Biochemist: The target is a two-component sensor kinase/response regulator from Enterobacteriaceae, possibly just one domain of it, and the binder is an antibody Fv.

Target: MLQMLLDFLPEVRNKVEEQLVGENPEGLVDLIHKLHGSCGYSGVPRMKNLCQLIEQQLRSGTKEEDLEPELLELLDEMDNVGREASKILG

Starting design: VH: EVQLQQSGPELEKPGASVKISCMASGYTLNSFSVNWVKQSNGKSLEWIGNIIDRFDSTRYNQKFKDKATLTVDKSSSTAYMQLKSLTSEDSAVYYCARYVYDFRTQRTKLYWGQGTSVTVSS VL: DIVMTQSPATLSVTPGDRVSLSCRASQSIGRFVHWYQQKSHESPRLLIKYNKQANIPSRFSGSGSGSDFTLSINSVEPEDVGVYYCQNLLNPPFTFGSGTKLEIK

This is the structural model for those sequences.
Amino acid sequence: MLQMLLDFLPEVRNKVEEQLVGENPEGLVDLIHKLHGSCGYSGVPRMKNLCQLIEQQLRSGTKEEDLEPELLELLDEMDNVGREASKILG
Amino acid sequence: EVQLQQSGPELEKPGASVKISCMASGYTLNSFSVNWVKQSNGKSLEWIGNIIDRFDSTRYNQKFKDKATLTVDKSSSTAYMQLKSLTSEDSAVYYCARYVYDFRTQRTKLYWGQGTSVTVSS
Amino acid sequence: DIVMTQSPATLSVTPGDRVSLSCRASQSIGRFVHWYQQKSHESPRLLIKYNKQANIPSRFSGSGSGSDFTLSINSVEPEDVGVYYCQNLLNPPFTFGSGTKLEIK
């Protein structure tokens, strides 16, 4: 399950980065939703909570640029998860 | 236009504490990410830490984790930084920088306060 | 910690010159850089966010990705005197460069 999450992170990371730099990618909400679901079995509670917050805000009408701090923190957390998981999986 | 107003200059003795405020005024609705920055000798800039209020996240530069405490009062839209156990090395100008949604432009922008000078006597 | 290295430390120019200020990150930070202008006795002002202007005169532009970034001023005005800082925004601590001082000859 951790390896499946790690295989998914690059796709999510790219779309979050595109959003942050103002490229306004399609499908961000759906991708955040999928990442949230992947977190449920992987022991990554901080990333799970960030995904949940960001999805809830976006679906309630909060604009993506208004969530920039949260998206930046998610980007950093994905990097942290990737580093920690690489240590575990060797 | 959004303005950030910081509390006034502080002159303190070694060992004291000081609490600096940063209040947004003007047209704001949602975003309360607040960063704090120290500027020493009118040049060196150091990131102290930040708060993301919506996520209830506070992060510190490890250099400052035992020096600074960051808080937010949502009801007054005011951010605070407390500096404890002051020494002469804490003499600096301290800035807040906030992400604030500007409804008129429909953009979230980063605004800086005017700075708060802290002088610690030797 | 990501080290942000700015060069030159001081740049003396004539009004109307096109100038470039360099900022290098010790590791890749993508496009996650801010550029600030700080005039004497003022707070920093955000000029460039992720290589895009942040409500600032069009003569300023930012470029670069990865570890090498440039702030360009296509025609320097006397009012541009000040210190210019870059900042890492990718991973905390969000470190600043030491600044480039822009002076008029």

How does the antibody sit?

Structural biologist: Every structure and outcome here is computed, with nothing measured. Numbering runs sequentially along each chain; residues called heavy or light are the antibody's, and the rest are the target's. The antibody covers a largely helical face, including an acidic stretch from Asp66 to Asp76. Heavy CDR-H2 lies across Leu50, Leu53, Glu70 and Glu73, while the light chain reaches Leu20, Val21 and Leu75.

Biochemist: The first candidate swaps heavy Arg59 to Ala. This CDR-H2 arginine forms salt bridges with the target's Glu73 and Asp76, but lies near the like-charged Arg46. Is the swap a predicted improvement?

Structural biologist: No, it's a large step backward, and no reliable binding arrangement emerges. Alanine cannot pair with either acid, which probably costs more than escaping Arg46 saves.

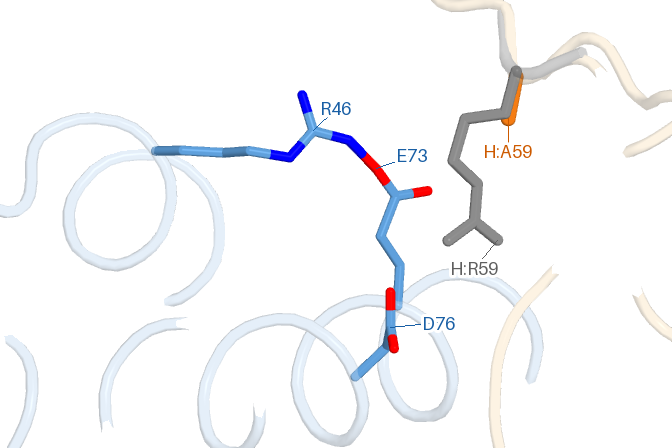
Heavy Arg59 (gray) to Ala (orange), with the variant laid onto the earlier pose beside target Arg46, Glu73 and Asp76 (blue). Each close-up shows one of several predicted models, with close polar atoms joined by dashes; the text follows the consensus of the predictions, so the two can differ.

Biochemist: Take heavy Arg54 to Lys, also in CDR-H2. The arginine lies against the target's Leu53, Gln57 and Leu67, pairs with Glu70 and hydrogen-bonds to the Asp66 backbone. Does predicted binding improve on the best design so far?

Structural biologist: No, it declines. Lysine only grazes Leu53 and Gln57, and light Leu90 loses contact with Leu75. Charge alone seems insufficient: arginine's broad guanidinium group can reach several partners at once.

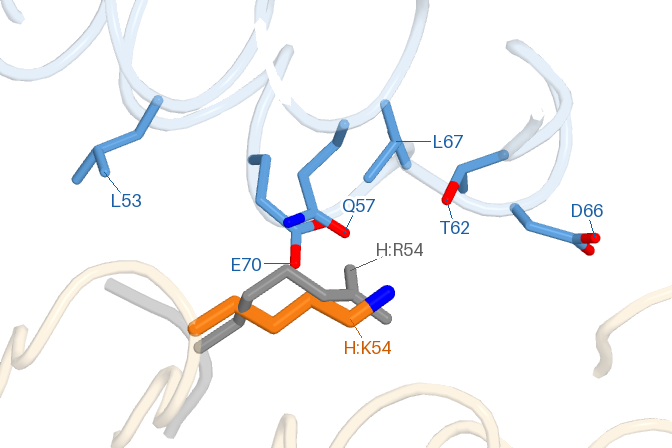
Heavy Arg54 to Lys, with target Leu53, Gln57, Asp66, Leu67 and Glu70.

Biochemist: Light Tyr50, in CDR-L2, rests on the target's Leu20 and Val21 and hydrogen-bonds to Glu68. What's the predicted outcome of Tyr50 to Phe?

Structural biologist: No meaningful shift, so tyrosine stays. The ring keeps both hydrophobic contacts and adds Leu72, while heavy Tyr99 picks up a hydrogen bond to Glu68. Those gains may offset the missing hydroxyl.

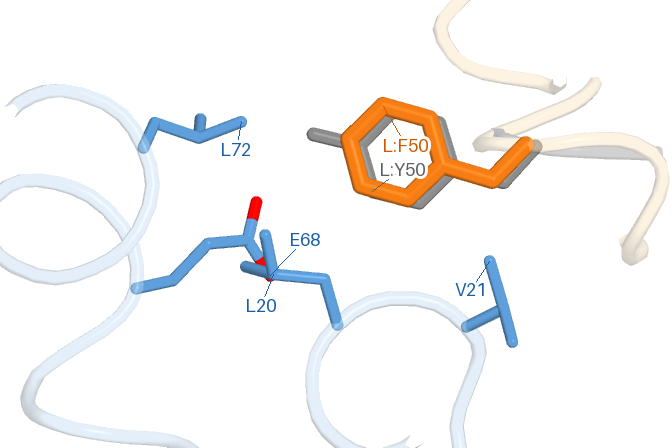
Light Tyr50 to Phe, with target Leu20, Val21, Glu68 and Leu72.

Biochemist: Heavy Phe55, in CDR-H2, nestles among the target's Arg46, Asn49, Leu50, Leu53 and Glu73. True or false: with Phe55 to Lys, predicted binding falls below the best design so far.

Structural biologist: True, by a wide margin, and the antibody's placement becomes uncertain. Lysine could in principle pair with Glu73, but trading a ring for a charge beside two leucines and an arginine is probably too costly.

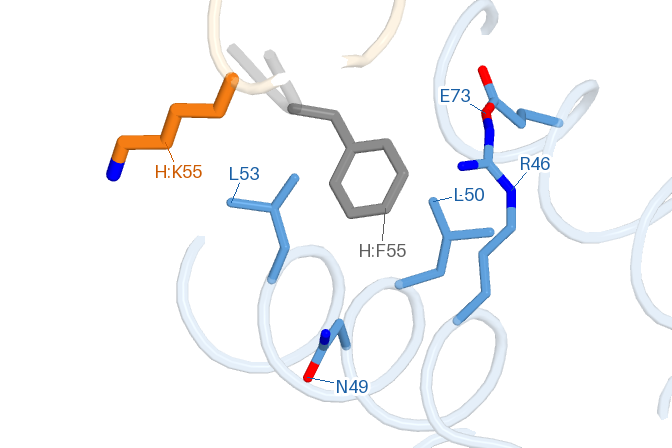
Heavy Phe55 to Lys, with the variant laid onto the earlier pose beside target Arg46, Asn49, Leu50, Leu53 and Glu73.

Biochemist: Light Lys49 is a framework residue that forms a salt bridge with the target's Glu68. Is Lys49 to His expected to be an improvement?

Structural biologist: No, it's a big step backward, with no trustworthy model of the complex. Histidine is shorter and mostly uncharged at neutral pH, so it likely cannot sustain that pairing.

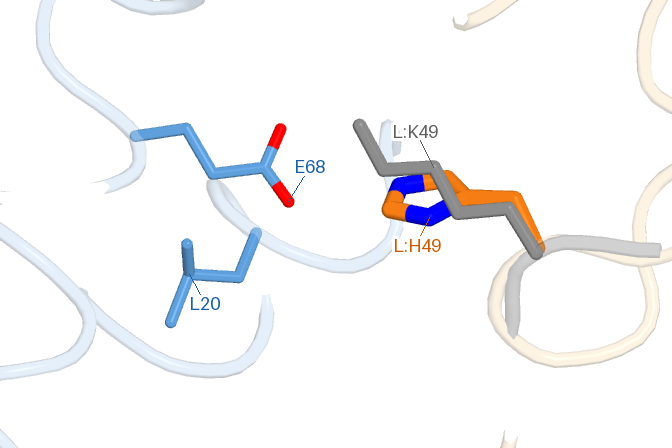
Light Lys49 to His, with the variant laid onto the earlier pose beside target Leu20 and Glu68.

Biochemist: Heavy Ser31, in CDR-H1, just brushes the target's Asp66 and Pro69. Does Ser31 to Lys improve predicted binding?

Structural biologist: No, it's on a par, and serine is kept. The lysine finds no consistent partner. A positive charge near an acidic surface apparently adds little unless it settles against an acid.

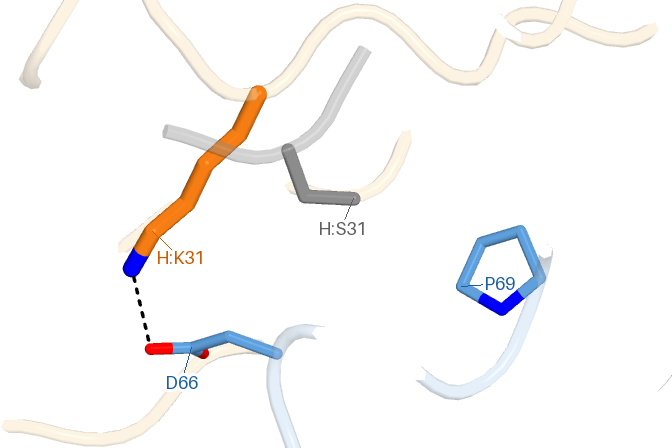
Heavy Ser31 to Lys, with target Asp66 and Pro69.

Biochemist: Back to heavy Arg54, with its links to the target's Glu70 and Asp66 backbone. What's the computed outcome of Arg54 to Gln?

Structural biologist: A reduction. Glutamine only skims Leu53, and the surrounding contacts rearrange: heavy Phe32 meets Leu53, Pro69 and Glu70, while heavy Ser33 loses Pro69 and heavy Ile52 loses Pro69 and Glu70. Both replacements suggest that this site needs arginine's reach and bonding geometry.

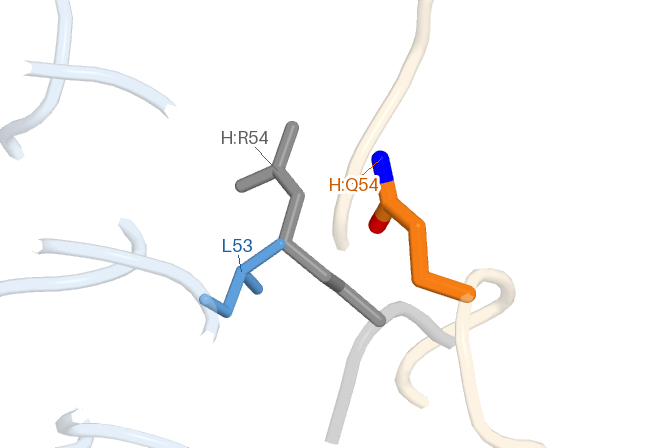
Heavy Arg54 to Gln, with the old binder laid onto the new pose beside target Leu53.

Biochemist: Heavy Ser57, in CDR-H2, hydrogen-bonds to the target's Arg46 and Glu73. True or false: with Ser57 to Arg, the antibody is predicted to bind less well.

Structural biologist: True, much less well. The arginine makes a salt bridge with Glu73, but it also sits close to Arg46, which heavy Arg59 no longer approaches. A small hydroxyl can serve both charges, whereas a bulky cation probably crowds the site and repels Arg46.

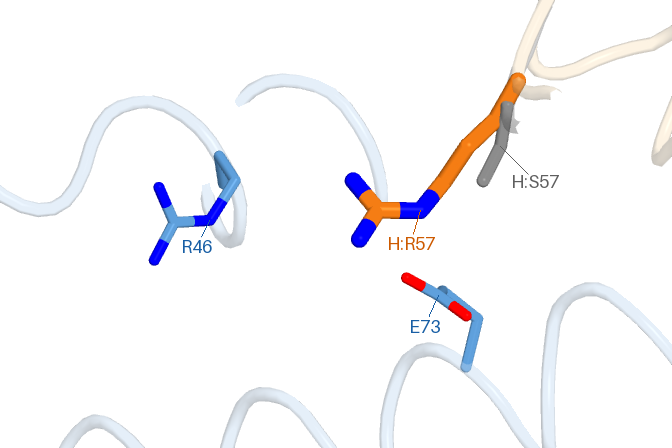
Heavy Ser57 to Arg, with target Arg46 and Glu73.

Biochemist: Light Phe32, in CDR-L1, contacts the target's Glu17, Leu20, Leu72 and Leu75. Is Phe32 to Tyr a predicted improvement?

Structural biologist: No, it's a major step backward, and the complex cannot be modelled with confidence. The added hydroxyl may be too bulky or too polar for this leucine-lined patch.

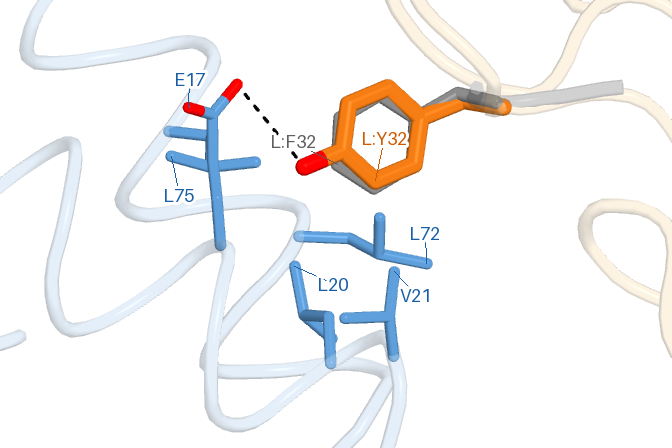
Light Phe32 to Tyr, with target Glu17, Leu20, Val21, Leu72 and Leu75.

Biochemist: Heavy Tyr101, in CDR-H3, leans on the target's Asp66. Compared with the best design so far, does Tyr101 to Ile improve predicted binding?

Structural biologist: Yes, it improves, and this candidate becomes the best design so far. Isoleucine still touches Asp66, and heavy Arg54 gains a hydrogen bond to Gln57. A smaller side chain may let the loops settle differently, though its own contacts don't explain the gain.

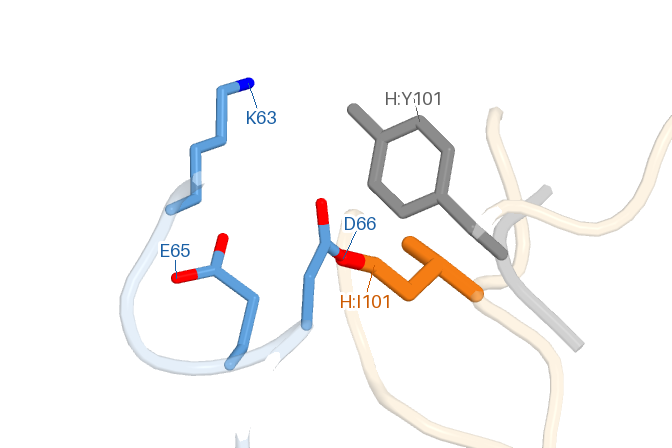
Heavy Tyr101 to Ile, with target Lys63, Glu65 and Asp66.

Biochemist: With heavy Ile101 in place, return to light Phe32, against the target's Glu17, Leu20, Leu72 and Leu75. What's the predicted outcome of Phe32 to Leu?

Structural biologist: An improvement, so leucine is carried forward too. It touches only Leu20. Heavy Arg54 now lies against Glu70, while heavy Ser57 loses its hydrogen bond to Glu73 and heavy Arg59 packs less closely on that residue. These contacts offer no clear explanation, but together with the tyrosine result they suggest a tight spot suited to a compact nonpolar side chain.

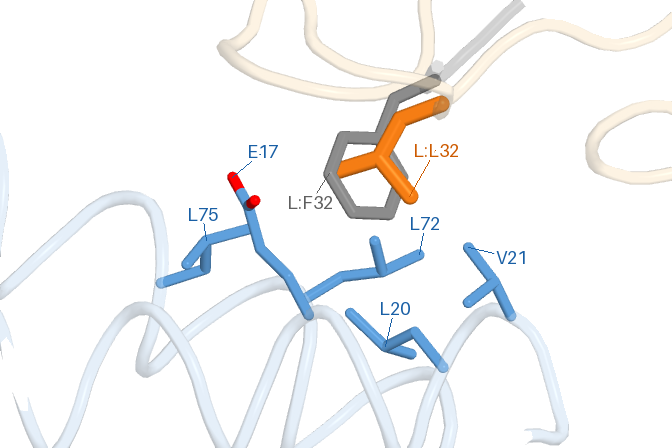
Light Phe32 to Leu, with target Glu17, Leu20, Val21, Leu72 and Leu75.

Biochemist: Heavy Leu29, in CDR-H1, has no lasting contact with the target. True or false: Leu29 to Ser weakens predicted binding.

Structural biologist: False; it's expected to bind about as well, and leucine stays. Serine doesn't engage the target either, which is likely why little changes.

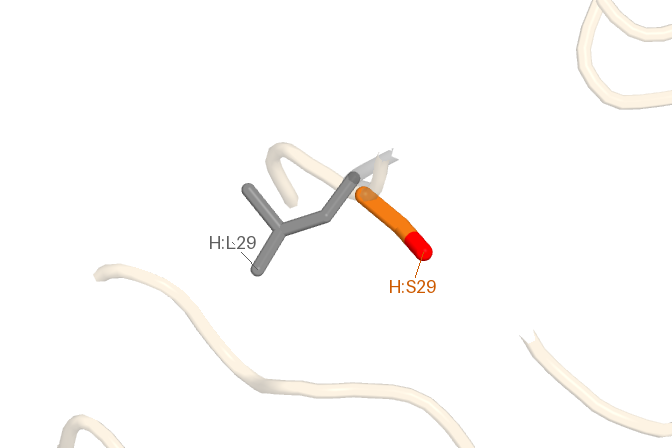
Heavy Leu29 to Ser, with no target residue near enough to draw.

Biochemist: Its neighbor, heavy Asn30, also lacks a regular partner on the target. Is Asn30 to Thr a predicted improvement?

Structural biologist: No, it's on par, so asparagine remains. Threonine does touch the target's Asp66, but that peripheral contact seems to contribute little.

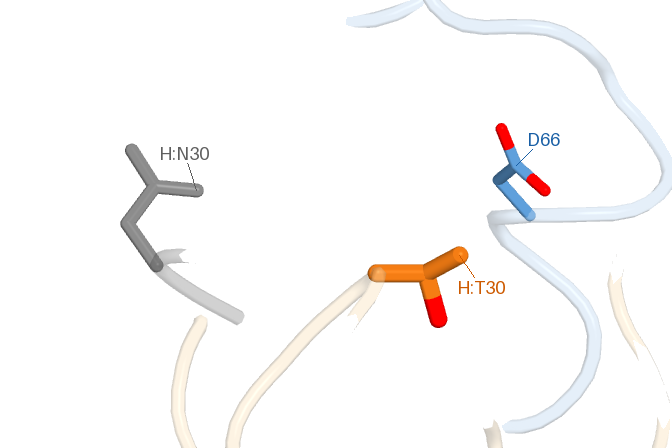
Heavy Asn30 to Thr, with the old binder laid onto the new pose beside target Asp66.

Biochemist: In the best design so far, light Asn91 in CDR-L3 hydrogen-bonds to the target's Asp76 and Asp79. Does Asn91 to Leu improve predicted binding?

Structural biologist: No, it declines sharply. Leucine lies against both aspartates but cannot hydrogen-bond to them. Its size is similar, so the likely problem is covering two carboxylates with a nonpolar group.

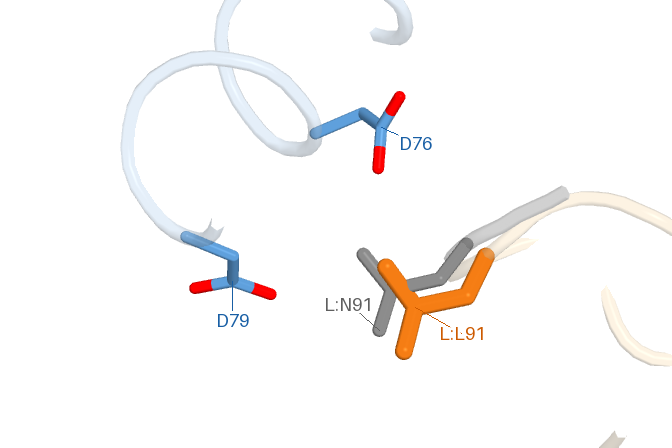
Light Asn91 to Leu, with target Asp76 and Asp79.

Biochemist: Heavy Val100, in CDR-H3, makes no consistent target contact. What's the computed outcome of Val100 to Ala?

Structural biologist: No meaningful shift, and valine is retained. Alanine also stays clear of the target. Heavy Thr108 gains a hydrogen bond to the Glu65 backbone, apparently without much benefit.

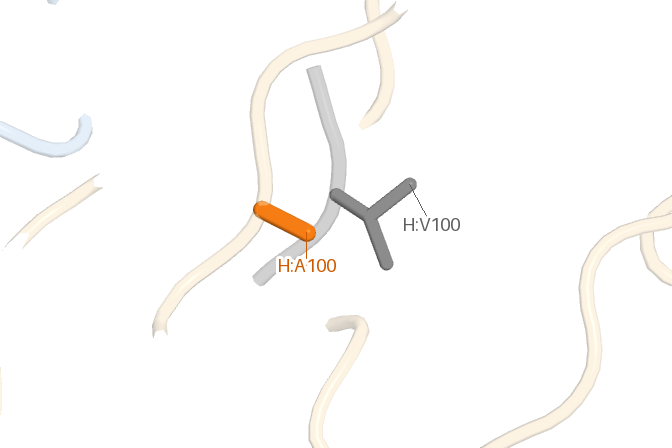
Heavy Val100 to Ala, with no target residue near enough to draw.

Biochemist: Which design comes out best overall?

Structural biologist: The one carrying heavy Tyr101 to Ile and light Phe32 to Leu. It is predicted to bind far better than the starting design, with a confidently modelled interface.

Final design: VH: EVQLQQSGPELEKPGASVKISCMASGYTLNSFSVNWVKQSNGKSLEWIGNIIDRFDSTRYNQKFKDKATLTVDKSSSTAYMQLKSLTSEDSAVYYCARYVIDFRTQRTKLYWGQGTSVTVSS VL: DIVMTQSPATLSVTPGDRVSLSCRASQSIGRLVHWYQQKSHESPRLLIKYNKQANIPSRFSGSGSGSDFTLSINSVEPEDVGVYYCQNLLNPPFTFGSGTKLEIK

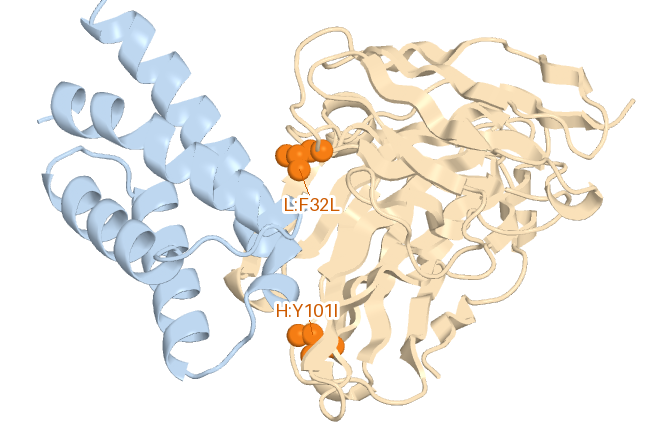
The final complex, with the target pale blue, the binder pale orange and the side chains that differ from the start as orange spheres.

Biochemist: So what does this target want from a binder?

Structural biologist: The predictions favor well-placed partners for its acids: heavy Arg54 for Glu70, heavy Arg59 for Glu73 and Asp76, light Lys49 for Glu68, and light Asn91 donating hydrogen bonds to Asp76 and Asp79. Its hydrophobic patches suit heavy Phe55 against Leu50 and Leu53, and either Tyr or Phe at light 50 against Leu20 and Val21. Leucine at light 32 and isoleucine at heavy 101 are favored over the original aromatic rings, while the swaps at heavy 29, 30, 31 and 100 matter little.

They argue against positive charge at heavy 55 or 57 near the target's Arg46, where small, polar heavy Ser57 fits well. They also disfavor tyrosine at light 32, a nonpolar side chain at light 91, and shortening or neutralizing the side chains that form those salt bridges, even by a swap as mild as heavy Arg54 to Lys.